# Redesigning a minibinder against a glyoxalase superfamily protein

The starting design is a 64-residue minibinder that lays two helices against its target, a Glyoxalase/Bleomycin resistance protein/Dioxygenase superfamily protein from Pseudomonadota.

Target sequence: MAETTGLNHLGLAVRDLAQTTAFFTDALGFDEIGRDETYPRTTVTDGTVRLTLWQTDAGAAAFDRRANIGLHHLALTVPSEAALMAIAQKLSATPGVRIAFMPEPMGAGPRKHMMLHEPGGIRIELVWPGA

Starting binder sequence: SEEQEEAIRAFEERINRLQRFYPYVQQLAQQSGDPDYAAVAEMIRRRLEEMEELLERMRREAQQ

A model of the two together, with the target as the first chain:
């Protein structure tokens, strides 16, 4: 039996706090629920997942899942296949977003997913779990 | 400029990717009869219209 029961929150180091915060709030519909102007940091949520976004120092290296130990990607669940498709078309026109692949089957099961990099470069997967 | 031309090519690729995705969603809408998929297909159609209009503006500005 695991000693933990879930993810409380995930802290992400971001190169441009305003830009990445806006991605979550404006593109993915998260709510901003906290802000610390001294770090600086924002806290955003979709009602289930809580993310803390922490501004890096100037000159921080770009996100690189292959060269830097740390985050490879973040996966978020979407409520339906139609919602996944709707988000995909919205993100296709969202400035700064780079789509790695559009919605497609995830393995052999009924699940579907897509992958993008938000304007700050962090790699994000959106998953519909199949039911 | 070279920067403008690169932005145009990148935006064209976004349009092409969404254009390839559109018939897949249309097929899902037809097969399921589910109005949610039909609504998404219409969103894609409208999105492509908007993106084509923006692309034309980008091309005009690059020629100035």
């Amino acid at each position: 039996m695991a000693e933990t029961t879930g993810l409380n929150h995930l802290g992400l180091a971001v190169r441009d706090l305003a830009q990445t915060t806006a991605f979550f709030t404006d593109a993915l519909g998260f709510d901003e629920i906290g802000r610390d102007e001294t770090y600086p940091r924002t806290t955003v949520t979709d009602g289930t997942v809580r993310l803390t976004l922490w501004q890096t120092d100037a000159g921080a290296a770009a996100f690189d899942r292959r060269a830097n130990i740390g985050l490879h990607h973040l996966a978020l669940t979407v409520p339906s296949e139609a919602a996944l498709m709707a988000i995909a078309q919205k993100l296709s026109a969202t400035p700064g977003v780079r789509i790695a692949f559009m919605p497609e089957p995830m393995g052999a099961g009924p699940r579907k997913h897509m992958m993008l990099h938000e304007p700050g470069g962090i790699r994000i997967e959106l998953v519909w779990p199949g039911a | 400029s070279e920067e403008q031309e690169e932005a145009i090519r990148a935006f064209e690729e976004r349009i092409n990717r969404l254009q390839r995705f559109y018939p897949y969603v249309q097929q899902l809408a037809q097969q399921s009869g589910d109005p949610d998929y039909a609504a998404v297909a219409e969103m894609i159609r409208r999105r492509l219209e908007e993106m084509e209009e923006l692309l034309e503006r980008m091309r005009r500005e690059a020629q100035q």

The binder covers a target helix running from about E81 to A93, along with the loops and strands beside it. On binder helix 1, R14 hydrogen-bonds to the backbone of target S92, T94 and V97, and R17 to that of I99. Binder L18, F21, Y24 and V25 continue along this helix, with F21 lying against target M85, M102 and P103. On helix 2, binder Y37, V40, M43, I44, R47 and M51 follow the target helix from one end to the other.

Nothing here is measured: the structures are predicted, and each effect comes from comparing computed assessments of the interface. Every step makes one or two swaps in the baseline, the best design up to that point.

## Step 1: L18M and F21I

Swapping binder L18 for methionine and F21 for isoleucine is predicted to impair binding severely. In the baseline, these helix 1 residues sit a turn apart, L18 against target Q89 and S92, and F21 against target M85, M102 and P103. The variant has no reliable placement on the target, so its contacts cannot be read.

Methionine is more flexible than leucine, and isoleucine lacks the reach and flat face of an aromatic ring. Either could loosen the fit, and a double swap cannot tell us which does.

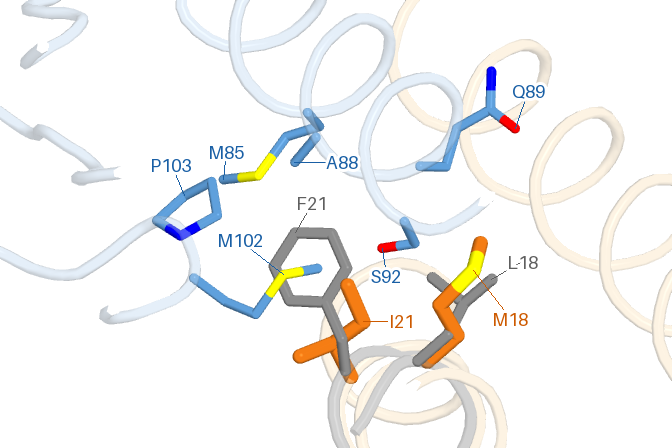
L18M and F21I laid onto the earlier design's pose near target M85, Q89, S92, M102 and P103, with old side chains gray, new ones orange and target residues blue. Throughout, dashed lines are the polar contacts of just the one model drawn; a bond that most other predictions lack is treated as absent in the text.

## Step 2: L18G

With glycine at binder position 18, the predicted effect is strongly negative. The side chain that rested on target Q89 and S92 is gone, and the binder no longer docks convincingly. Those target residues are polar, but their carbon atoms still offer a surface for leucine to cover. Glycine probably leaves a gap there, and its flexibility may also weaken helix 1.

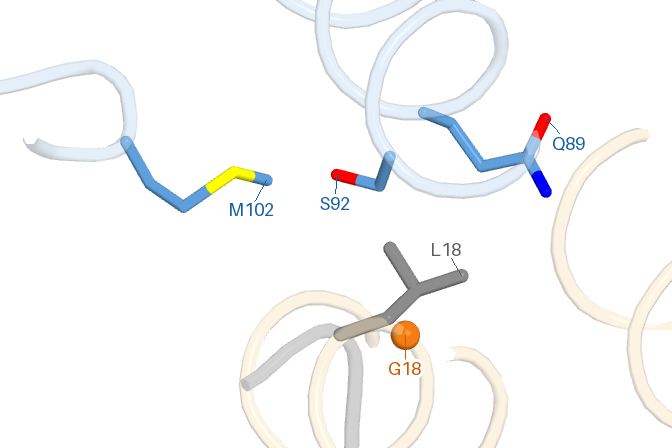
L18G with target Q89, S92 and M102.

## Step 3: R17L

The swap R17L, on binder helix 1, is predicted to be neutral. Leucine keeps the arginine's packing against target I99 and M102 but cannot make its hydrogen bond to the I99 backbone. Elsewhere, binder M43 loses its contact with target Q89. A nonpolar side chain suits these hydrophobic neighbors, which may make up for the missing bond. The baseline keeps R17.

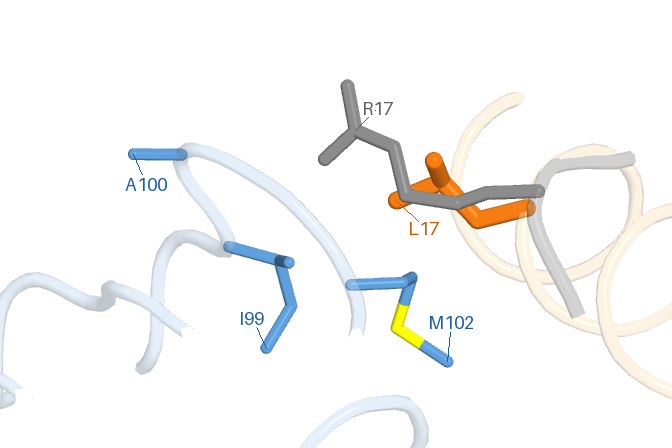
L17 replacing R17, beside target I99, A100 and M102.

## Step 4: L18I and V40L

Together, L18I and V40L are predicted to be highly deleterious. Baseline L18 meets target Q89 and S92, while binder V40, on helix 2, sits against target A82, M85 and A86. After the swaps, the complex is too uncertain to interpret.

Both look conservative, but shape matters in a close fit. Isoleucine branches nearer the backbone than leucine does, and a leucine at 40 needs more room than valine against the target's alanines. Either could be responsible.

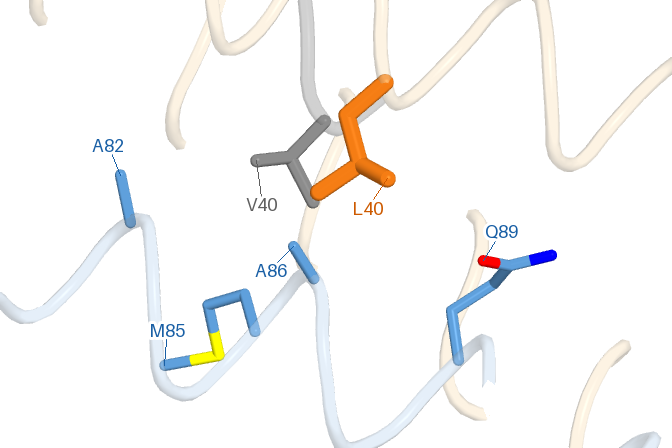
V40L with target A82, M85, A86 and Q89.

## Step 5: Y37H and M43F

Two helix 2 swaps, Y37H and M43F, have a large negative predicted effect. Binder Y37 had hydrogen-bonded to target E81 and lain against E81 and A82, and binder M43 had touched target Q89. No dependable binding arrangement emerges for the variant. Histidine offers a smaller, more polar surface than tyrosine, and phenylalanine is a rigid substitute for methionine, but their effects cannot be separated.

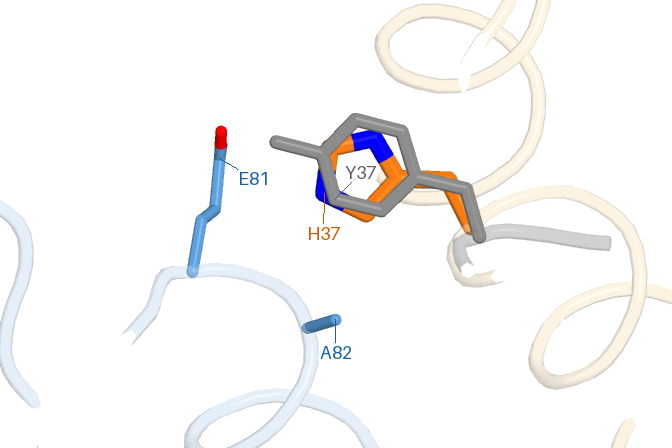
Y37H next to target E81 and A82.

## Step 6: Y24L and Y37E

Replacing binder Y24 with leucine and Y37 with glutamate is predicted to impair binding greatly. Y24 had contacted target M85 and hydrogen-bonded to K112, and Y37 had engaged target E81 and A82. The variant's position on the target is unresolved. Glutamate at 37 would put a negative charge beside the negative E81, so repulsion is a plausible cause, although Y24L may contribute.

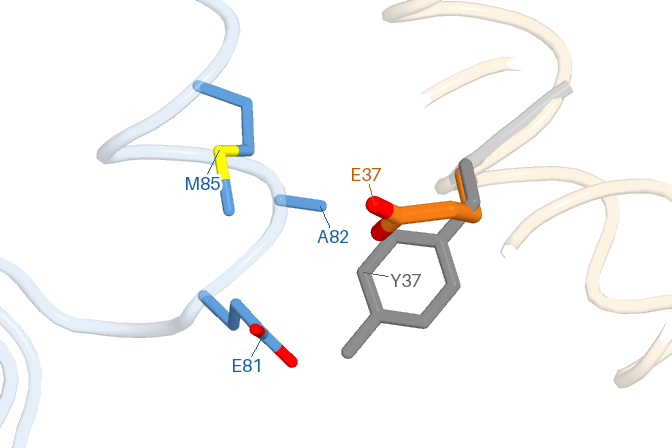
Y37E laid onto the earlier design's pose, with target E81, A82 and M85.

## Step 7: R47F

On its own, R47F is predicted to be strongly deleterious. Binder R47, on helix 2, hydrogen-bonds to target Q89 and leans on A93. With phenylalanine there, the prediction fails to settle on a trustworthy complex. The ring cannot supply that hydrogen bond, and it may be too wide and stiff for a spot that accommodates arginine's slender chain. The baseline is still the starting design.

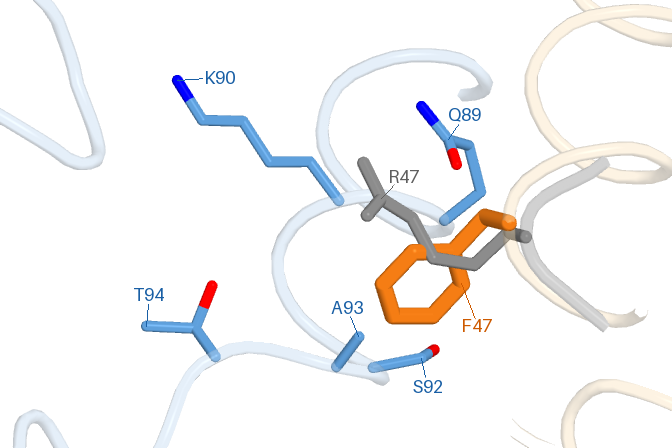
R47F superposed on the earlier design's pose, near target Q89, K90, S92, A93 and T94.

## Step 8: Y24N and L28A

Shortening two helix 1 side chains with Y24N and L28A is predicted to be neutral. Binder N24 loses the tyrosine's hydrogen bond to target K112 and only grazes M85. Binder L28 had merely brushed target E81 and M85, and A28 brushes M85 alone. Meanwhile, binder Y37 gains a contact with M85, which may offset some of the loss. This end of helix 1 appears forgiving, but neither swap is kept.

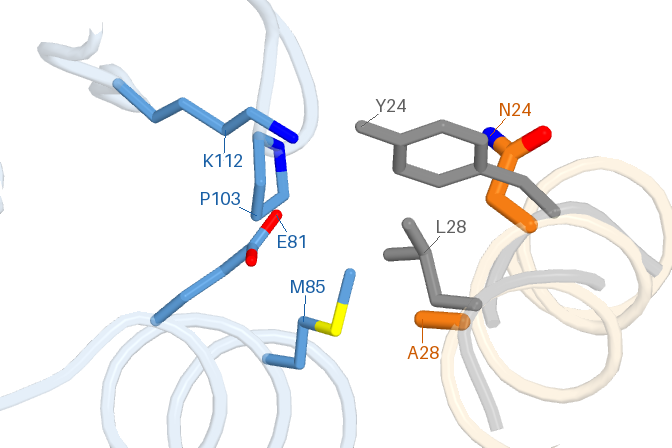
Y24N and L28A with target E81, M85, P103 and K112.

## Step 9: Y24N

Taken alone, Y24N leaves predicted binding about the same. The asparagine makes no lasting contact with the target, so both the packing against target M85 and the bond to K112 disappear. A hydrogen bond at the edge of an interface often adds little, because water can satisfy both partners, and that may apply here. The baseline retains Y24.

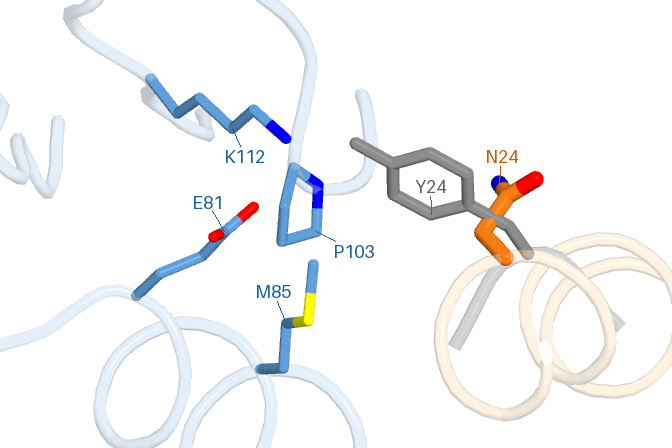
N24 in place of Y24, with target E81, M85, P103 and K112.

## Step 10: A10D

The swap A10D is predicted to improve binding. Binder position 10 lies on helix 1, a turn before R14, and neither alanine nor aspartate is in steady contact with the target. Its contacts therefore do not explain the gain. An aspartate could pair with binder R14 and steady it, but that is conjecture. A10D enters the baseline.

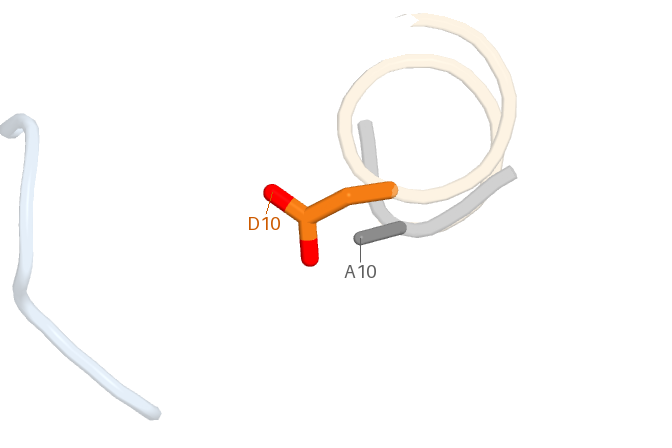
A10D, with no target residue close enough to be drawn.

## Step 11: F21L and I44Y

For F21L combined with I44Y, the predicted effect is sharply negative. In the current baseline, binder F21 contacts target A88 as well as M85, M102 and P103, and binder I44 lies against target Q89. The variant cannot be placed with any assurance.

Leucine may underfill the hydrophobic patch, or tyrosine may crowd Q89. As in step 1, the loss of the F21 ring accompanies a large predicted drop, which is suggestive, but both times a second swap clouds the cause.

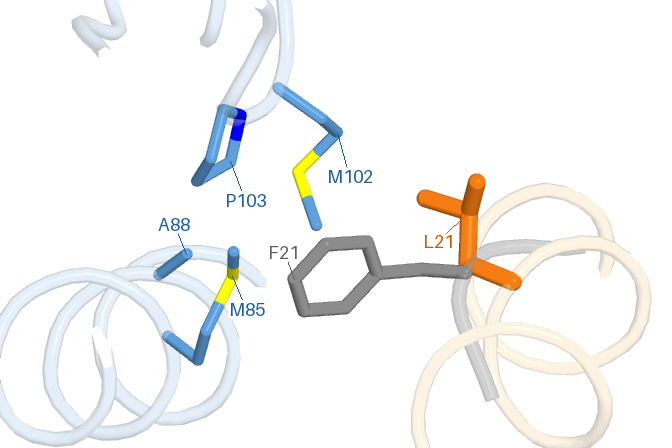
F21L laid onto the earlier design's pose, among target M85, A88, M102 and P103.

## Step 12: Y24W

Tryptophan at binder position 24 is predicted to be neutral. Despite its size, W24 forms no persistent target contact, giving up the tyrosine's interactions with target M85 and K112. Binder F21 also loses touch with target A88. Since a small polar residue and a large aromatic one fare alike, position 24 probably contributes little. The swap is not carried forward.

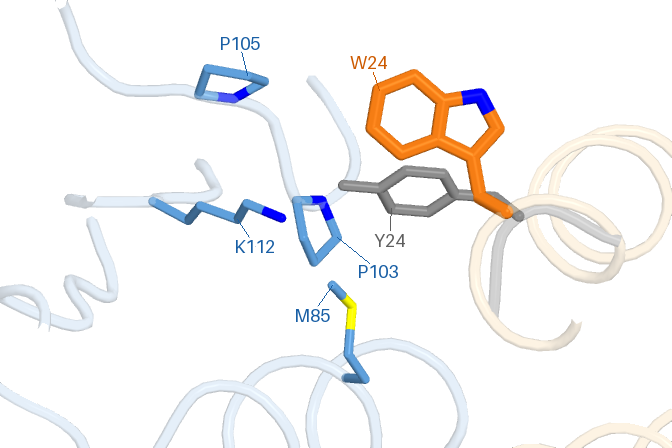
Y24W with target M85, P103, P105 and K112.

## Step 13: M43Q and R47T

The helix 2 pair M43Q and R47T makes no appreciable difference to predicted binding. Binder M43 only skims target A86 and Q89 in this baseline, and Q43 does likewise. Binder T47 still hydrogen-bonds to target Q89 but no longer rests on A93. Farther away, binder L28 gains contact with target M85, and binder V40 loses it with A82.

Set beside R47F, this suggests that position 47 can do without arginine's length and charge if it still offers Q89 a polar partner, though M43Q could be masking a cost. The baseline stays as it is.

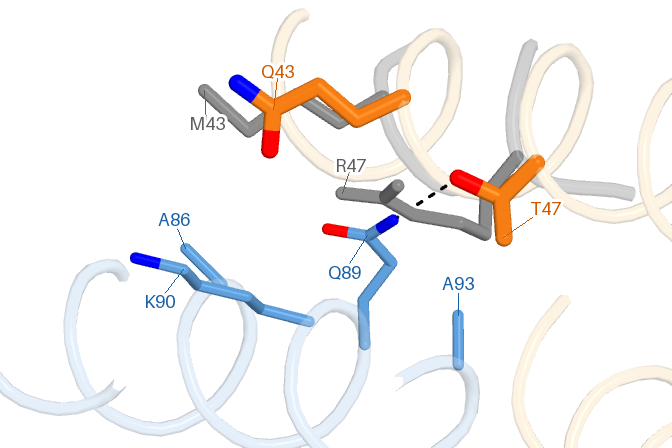
M43Q and R47T beside target A86, Q89, K90 and A93.

## Step 14: R17Q and Q31R

Making R17Q and Q31R together is predicted to be beneficial. In the current baseline, binder R17 lies against target I99 and M102 but lacks the hydrogen bond it had at the start. Q17 keeps that packing and restores the bond to the I99 backbone. Binder position 31 stays clear of the target as either residue. Elsewhere, binder L28 picks up target M85, while F21 lets go of A88.

Glutamine's shorter chain may present its amide well to the target backbone. That is the more visible explanation, but an indirect effect of R31 cannot be excluded. Both swaps join the baseline.

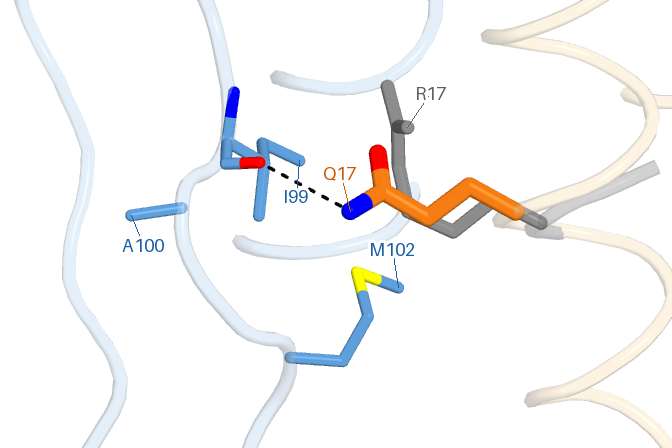
R17Q with target I99, A100 and M102.

## Step 15: V40P

Proline in place of binder V40 is predicted to impair binding drastically. Valine had fitted against target A82, M85 and A86, and the variant has no credible docked structure. Proline lacks the backbone NH that a helix needs for its hydrogen bonding, so it probably distorts helix 2 just where it meets the target.

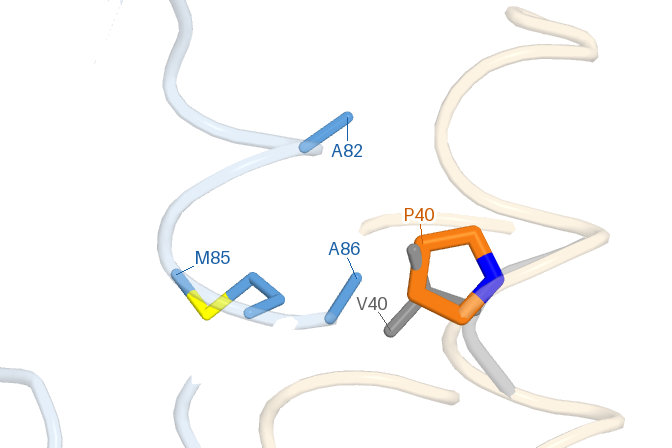
V40P facing target A82, M85 and A86.

## Step 16: Y37L

For Y37L, the predicted effect is positive. Binder L37 keeps the tyrosine's packing against target E81 and A82 and drops the hydrogen bond to E81. Binder F21 regains target A88, and binder L28 loses M85.

The hydrogen bond thus looks dispensable. Leucine favors helices and may cover A82 and the carbon chain of E81 more neatly. A preference for nonpolar packing would also fit the poor predictions for histidine and glutamate here, although each came with another swap. Y37L is kept.

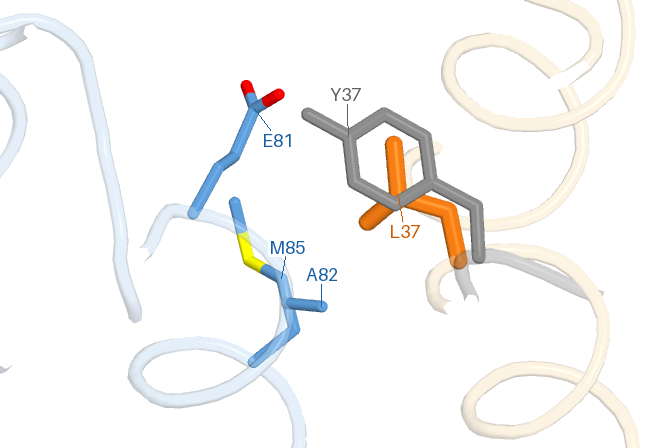
L37 replacing Y37, with target E81, A82 and M85.

## The design with A10D, R17Q, Q31R and Y37L

The best design carries these four swaps. It is predicted to bind far better than the start, and its interface is modelled with confidence.

Final binder sequence: SEEQEEAIRDFEERINQLQRFYPYVQQLAQRSGDPDLAAVAEMIRRRLEEMEELLERMRREAQQ

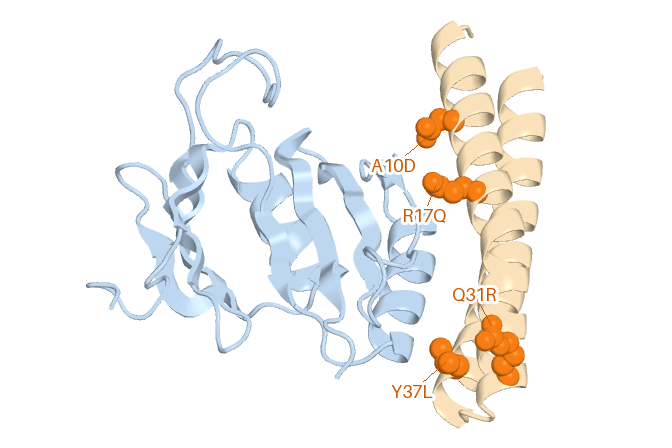
The whole final complex, with the target pale blue, the binder pale orange and side chains that differ from the start as orange spheres.

## What this target wants from a binder

The predictions favor a hydrophobic core along the target helix. It has binder leucine at 18 against target Q89 and S92, phenylalanine at 21 over M85, A88, M102 and P103, and compact valine at 40 against A82, M85 and A86. Leucine is favored at 37, beside target E81 and A82. Binder V25, I44 and M51 extend the packing, though none is tested alone.

Around that core, the favored design places polar groups. Binder R14, which is never varied, reaches the backbone of target S92, T94 and V97. Glutamine at 17 meets the I99 backbone, and arginine or threonine at 47 partners Q89. Position 24 tolerates very different side chains, and 28 and 43 appear to have some latitude. D10 and R31 belong to the favored design without touching the target.

The predictions argue most clearly against glycine at 18, proline at 40 and phenylalanine at 47. Paired swaps give weaker warnings against reshaping L18, removing the F21 ring, enlarging 40, 43 or 44, and putting histidine or a negative charge at 37, next to target E81.